# Designing a minibinder for an acetolactate synthase regulatory subunit

A methionine on a β-strand lies beside two leucines of a neighbouring helix, forming a hydrophobic patch rimmed with charges. This site belongs to the target, the acetolactate synthase 2 regulatory subunit from Ectothiorhodospira.

Target sequence: MNPQFQLLARPADGSLERILRTVRSRGFEVRDMHVRLDDDGHRYHVRLKVAGSRDPAMLARQLEKLCDVEHLAALHTAGAADEPANAPRMAAG

Starting binder, 64 residues: SLREEYLDAKIIARRLSKIAAELRKSGDPAQQRLARYLKRVAKKYQRRGRVLAKPGAIDRLLNS

The two are predicted to dock like this:
Amino acid sequence: MNPQFQLLARPADGSLERILRTVRSRGFEVRDMHVRLDDDGHRYHVRLKVAGSRDPAMLARQLEKLCDVEHLAALHTAGAADEPANAPRMAAG
Amino acid sequence: SLREEYLDAKIIARRLSKIAAELRKSGDPAQQRLARYLKRVAKKYQRRGRVLAKPGAIDRLLNS
């Protein structure tokens, strides 16, 4: 399983390094990453694809503790194909 | 551990160097600043990975 995270982080020196250090220290390895500046220029938008045998929810909690990280979203991994095509139609309908 | 840091360092350095090169093509000063930061981080990881790959390097580092 290759969990993915999207993070919004302060655009400061050290912020990315602390994120990467946390991933490694929790026993995950980085398989892919992307970094861009948010449209407003006020945040780093970081996407991580990681691999490991430990619980990715634990990694998410540790990343959220970083003072540089203002928001984190865990992405669904591929393979959950039995999504009941039930988008939020209640809100839309 | 230093061993896990070596395994990650090559991937991180390669990826950040590529992103930095792409950002440098932008004329936007904020993206240029990010490009410089990412290049600095990539060089740090590239250098660390080379040191840790040498036999006995971990022992020498701890004893220096």

All structures and outcomes here are computed, and none has been checked by experiment.

The binder meets the target with two helices. Each round makes substitutions in the template, the best binder so far. Residues belong to the binder unless marked as the target's.

## Round 1

At first pass, Glu5→Gln with Leu7→Glu is predicted to help binding greatly. Neither helix 1 position had a steady contact, and Glu7 now only grazes target Arg24. The pose shifts, however: Ile11, Ile12 and Arg15 gain packing against target Arg24, Glu17 and Leu20, respectively, while Arg15 loses its salt bridge to target Asp32 and its packing against target Met33. Attraction between Glu7 and the arginine may encourage the shift, but neither substitution is tested alone. Both enter the template.

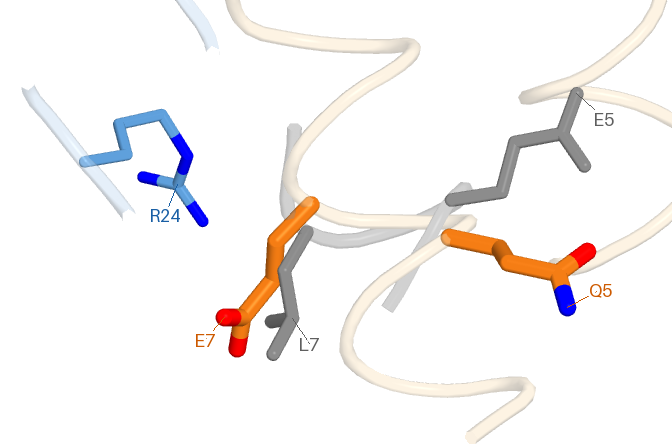
Leu7→Glu and Glu5→Gln with target Arg24, the old binder overlaid on the new pose, with old side chains gray, new ones orange and target residues blue. The close-ups each come from a single predicted structure, whose polar contacts are dashed; the text goes by what most predictions agree on, which may be fewer bonds.

## Round 2

The Ile12→Tyr, Tyr45→Asp variant is expected to be far less able to bind. In the template, Ile12 lies against target Glu17 and Leu20, and Tyr45 on helix 2 meets the same glutamate. The variant cannot be placed reliably. Tyrosine may crowd position 12, or aspartate may repel the glutamate. The template stays.

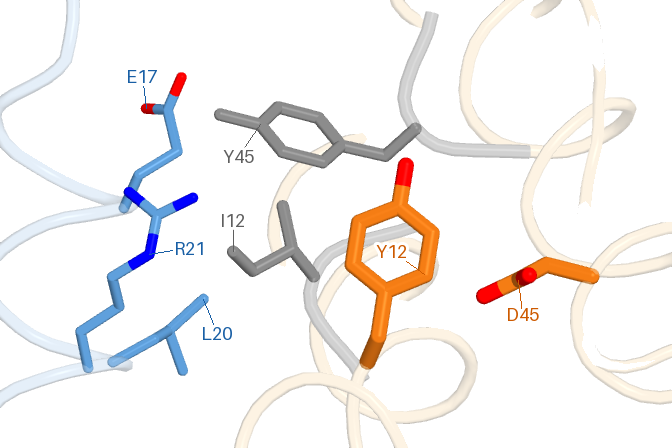
Ile12→Tyr and Tyr45→Asp, overlaid on the earlier pose, with target Glu17, Leu20 and Arg21.

## Round 3

With Lys18→Arg and Tyr37→Asn, computed affinity falls far below the template's. Lys18 formed a salt bridge with target Asp32, and Tyr37 on helix 2 hydrogen-bonded to target Asp13. No dependable pose remains. Arginine keeps the charge, so the shorter reach of asparagine is the likelier cause. Neither is kept.

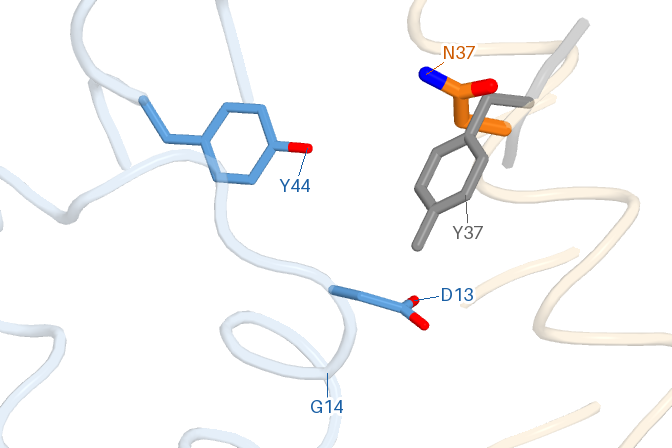
Tyr37→Asn with target Asp13, Gly14 and Tyr44.

## Round 4

Given Ile19→Val and Glu22→Arg, the model expects improved binding. On helix 1, valine preserves isoleucine's packing against target Met33 and Val35. Glu22 offered only a hydrogen bond to target His34. Arg22 keeps that bond, rests against the histidine, forms a salt bridge with target Asp32 and hydrogen-bonds to the backbone of target Met33. A long, positive side chain plausibly suits this strand better than an acid. Elsewhere, Leu16 gains contact with target Leu20. Both substitutions carry forward.

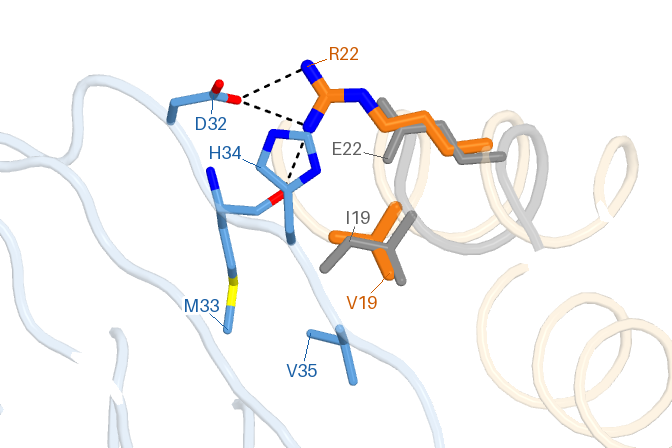
Glu22→Arg and Ile19→Val with target Asp32, Met33, His34 and Val35.

## Round 5

Arg15→Glu with Gln31→Lys is predicted to hurt binding badly. Arg15 lay against target Leu20 and Val30 and hydrogen-bonded to the backbone of target Val30 and Arg31. Gln31, on helix 2, met target Arg36 and Leu37, bonding to the latter's backbone. The variant's placement is uncertain, but glutamate cannot donate hydrogen bonds as arginine does, and lysine may repel target Arg36. Both are discarded.

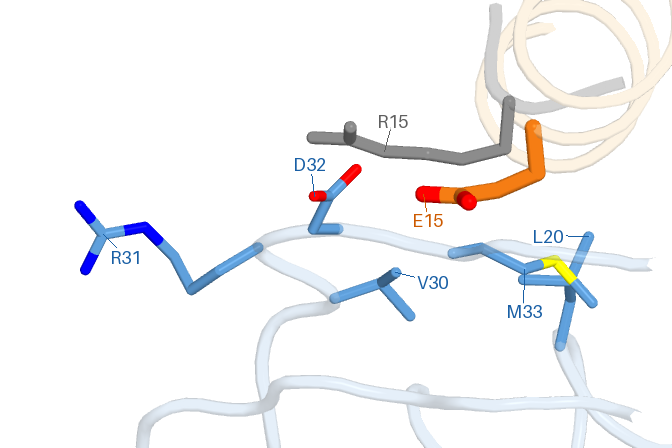
Arg15→Glu, overlaid on the earlier pose, with target Leu20 and Val30 through Met33.

## Round 6

Leu34→Val and Tyr37→Phe are expected to leave the binder much less able to bind. These helix 2 positions supplied packing against target Tyr44 and a hydrogen bond to target Asp13, respectively, and no convincing pose emerges for the variant. Valine is shorter and phenylalanine lacks the hydroxyl, so either modest change could remove an anchor. The template is unchanged.

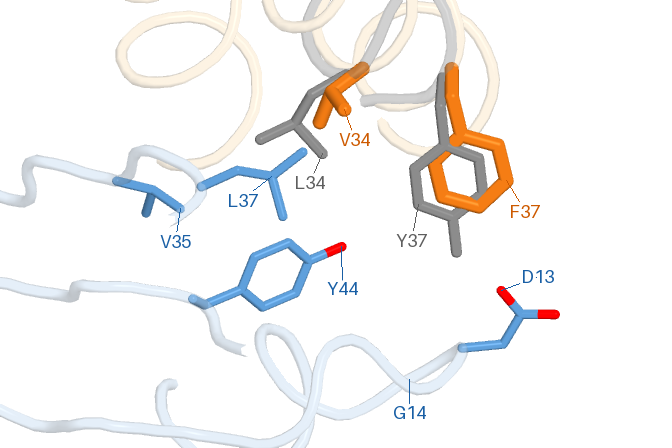
Tyr37→Phe and Leu34→Val, overlaid on the earlier pose, with target Asp13, Leu37 and Tyr44.

## Round 7

For Asp8→Arg with Tyr37→Phe, modelled affinity declines steeply. Asp8 on helix 1 formed salt bridges with target Arg21 and Arg24. The binder now sits differently: Arg8 pairs with target Asp39, and Phe37 lies along target Val30 through Met33 instead of bonding to target Asp13. Charge reversal beside two arginines may disfavor the old pose, as may the missing hydroxyl. Neither substitution is kept.

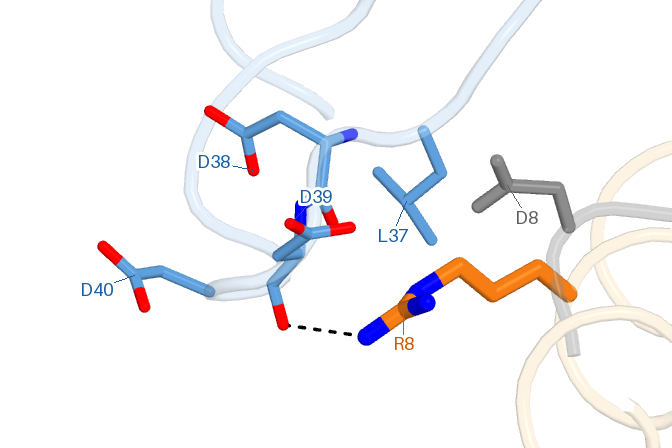
Asp8→Arg with target Leu37 through Asp40, the old binder overlaid on the new pose.

## Round 8

Given Leu16→Tyr and Val41→Lys, the model expects greatly diminished binding. The binder's Leu16 nestled against target Leu16, Glu17 and Leu20, while Val41 on helix 2 touched the same glutamate. In a different pose, Tyr16 hydrogen-bonds to target Arg24 and Glu29, and Lys41 sits near that arginine's like charge. The original fit probably needs compact, nonpolar side chains here. The template stays.

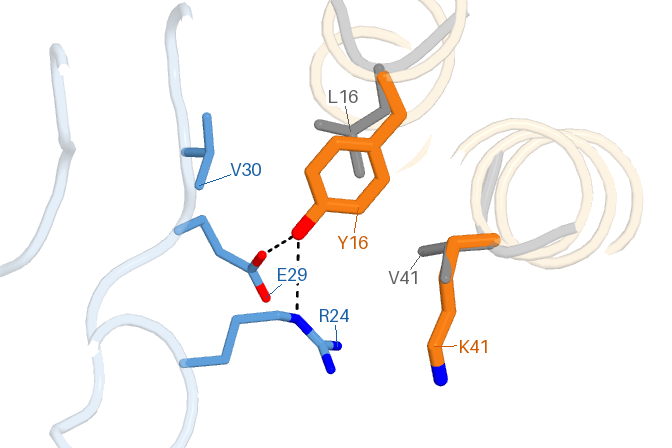
Leu16→Tyr and Val41→Lys with target Arg24, Glu29 and Val30, the old binder overlaid on the new pose.

## Round 9

Ile11→Asn with Leu38→Gly is predicted to weaken binding severely. Ile11 only brushed target Arg24, whereas Leu38 packed against target Leu16. The variant finds no reliable placement. Glycine removes a hydrophobic side chain and tends to destabilize helices, making it the stronger suspect, though asparagine may contribute. Both are dropped.

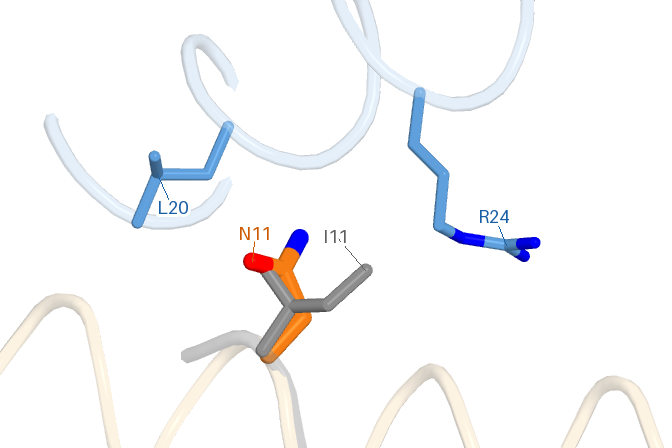
Ile11→Asn, overlaid on the earlier pose, with target Leu20 and Arg24.

## Round 10

The Arg15→Met, Gln31→Arg variant is expected to bind far less well. Methionine covers target Leu20, Val30, Asp32 and Met33 but lacks arginine's backbone hydrogen bonds. The binder's new Arg31 makes no lasting contact, giving up glutamine's hold on target Arg36 and Leu37. Asp8 also loses its salt bridge to target Arg21. These losses apparently outweigh the added packing, and the template stands.

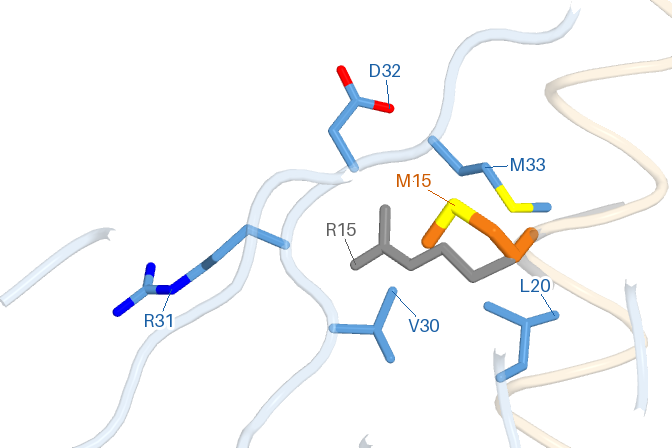
Arg15→Met with target Leu20 and Val30 through Met33.

## Round 11

With Arg22→Lys and Ala30→Ser, computed affinity is about on par with the template's. Lysine retains the salt bridge to target Asp32 and the packing against target His34, though not arginine's hydrogen bonds. Position 30 skims target Leu37 either way. Charge and reach may therefore matter most at position 22. Neither substitution is adopted.

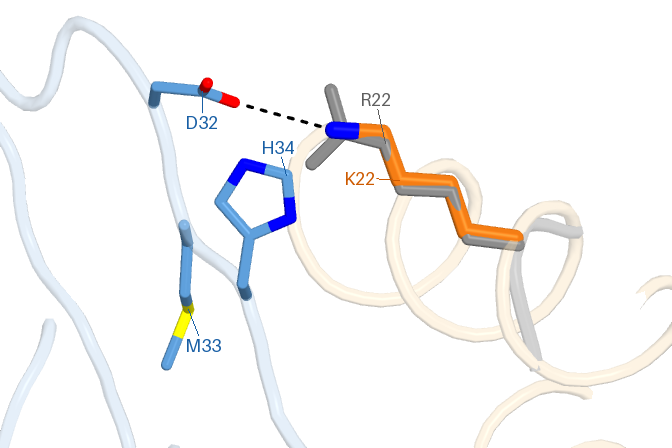
Arg22→Lys with target Asp32, Met33 and His34.

## Round 12

Given Leu23→Lys and Ser64→Ala, the model expects much weaker binding. Leu23 on helix 1 leaned against target Arg36, while the terminal Ser64 had no steady partner. The variant's pose is unresolved, but repulsion between lysine and that arginine is a reasonable explanation. The template is retained.

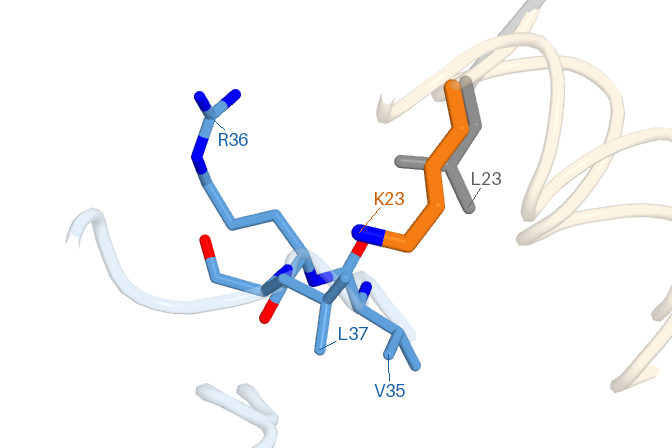
Leu23→Lys, overlaid on the earlier pose, with target Val35, Arg36 and Leu37.

## Round 13

Gln31→Ser with Tyr37→Ala is predicted to hurt binding greatly. The original side chains tied helix 2 to the backbone of target Leu37 and to target Asp13. Their replacements are probably too short to span those gaps, and no trustworthy pose is found. Neither carries forward.

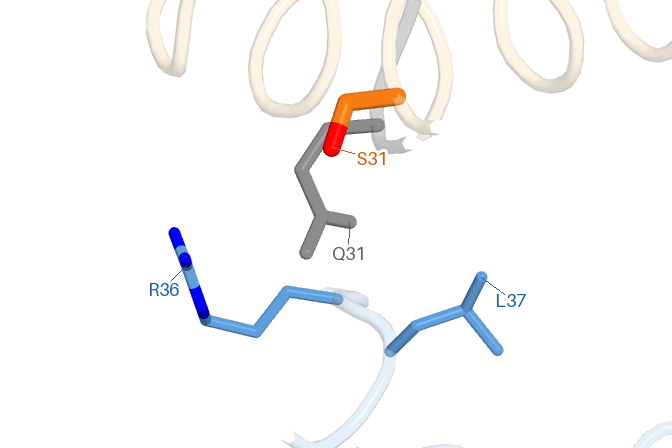
Gln31→Ser, overlaid on the earlier pose, with target Arg36 and Leu37.

## Round 14

Glu7→Lys and Arg15→Asp are expected to leave the binder less able to bind. Glu7 packed against target Arg24, which the like-charged lysine scarcely reaches. Asp15 still touches target Leu20 but loses arginine's contacts with the strand, and Ile12 slips off that leucine. Either charge reversal could explain the decline. The template stays.

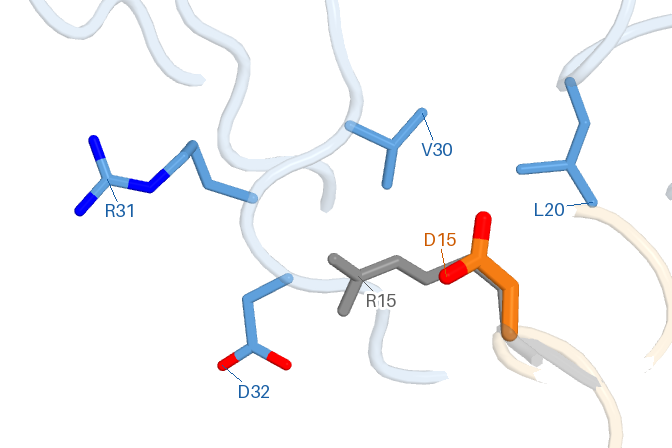
Arg15→Asp with target Leu20, Val30, Arg31 and Asp32.

## Round 15

For Ile12→Leu with Arg15→Tyr, modelled affinity roughly matches the template's. Leu12 keeps contact with target Glu17 and Leu20 but loses target Arg21. Tyrosine lies along target Val30 through Asp32 and hydrogen-bonds to the same backbone stretch as arginine did. Position 15 thus appears not to require a positive charge. The template is unchanged.

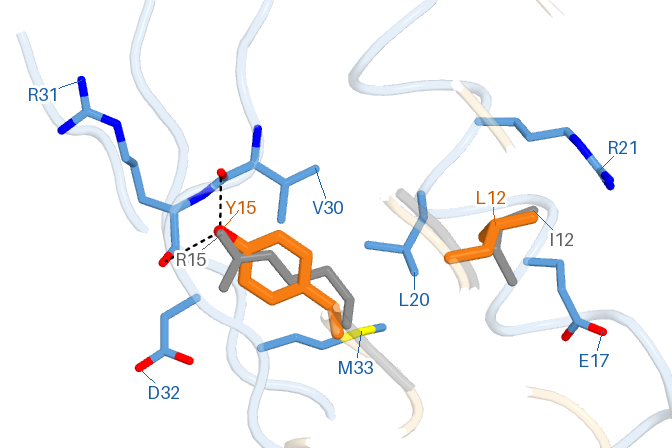
Arg15→Tyr and Ile12→Leu with target Glu17, Leu20, Arg21 and Val30 through Met33.

## Round 16

Given Ile12→Val and Val19→Glu, the model expects sharply diminished binding. The pose shifts, and position 12 keeps target Leu20 but trades target Glu17 and Arg21 for target Val30. Position 19 gives up packing against target Met33 and Val35, hydrogen-bonding instead to that valine's backbone and to target His34. Asp8 loses target Arg21. The cost of burying a charge on the hydrophobic patch may drive the rearrangement. Both substitutions are discarded.

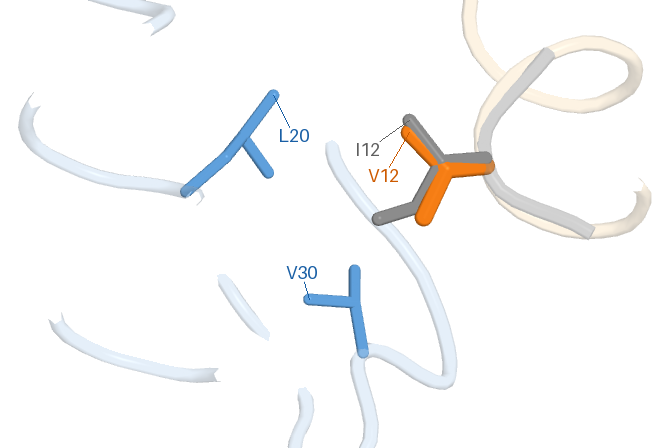
Ile12→Val with target Leu20 and Val30, the old binder overlaid on the new pose.

## Round 17

Ile11→Leu with Arg15→Val is predicted to help binding. Where isoleucine merely grazed target Arg24, Leu11 fits against target Leu20, Arg24 and Val30. Val15 gives up the backbone hydrogen bonds and sits against target Leu20 and Met33, while Lys18 regains a salt bridge to target Asp32. Together, the pair seems to cover the hydrophobic patch better. Both enter the template.

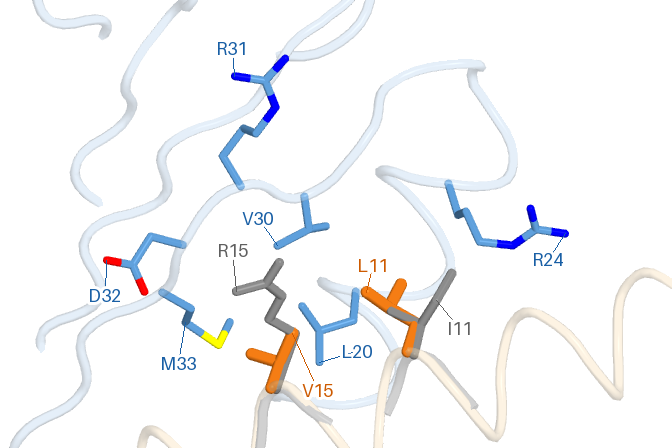
Arg15→Val and Ile11→Leu with target Leu20, Arg24 and Val30 through Met33.

## What the target wants

The best design comes from round 17 and combines Glu5→Gln, Leu7→Glu, Ile11→Leu, Arg15→Val, Ile19→Val and Glu22→Arg. Its interface is confidently modelled, and its predicted binding is far better than the starting design's.

Final binder: SLREQYEDAKLIARVLSKVAARLRKSGDPAQQRLARYLKRVAKKYQRRGRVLAKPGAIDRLLNS

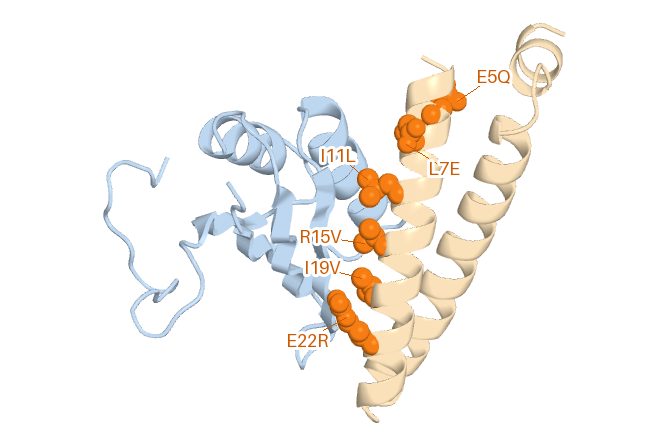
The final complex, with the target pale blue, the binder pale orange and side chains that differ from the start as orange spheres.

The predictions favor aliphatic side chains at binder positions 11, 12, 15, 16, 19 and 38, covering target Leu16, Leu20, Val30, Met33 and Val35. Around this core they favor complementary charges: acids at positions 4, 7 and 8 near target Arg24, and long basic residues at 18 and 22 facing target Asp32. On helix 2, they favor keeping Gln31 and Tyr37 for hydrogen bonds, and Leu34, Val41 and Tyr45 for packing.

They disfavor acids at 15, 19 or 45, positive charges at 7, 8, 23, 31 or 41, tyrosine at 12 or 16, glycine at 38, and every tested replacement of Tyr37. Because all substitutions come in pairs, each single-position preference remains an inference.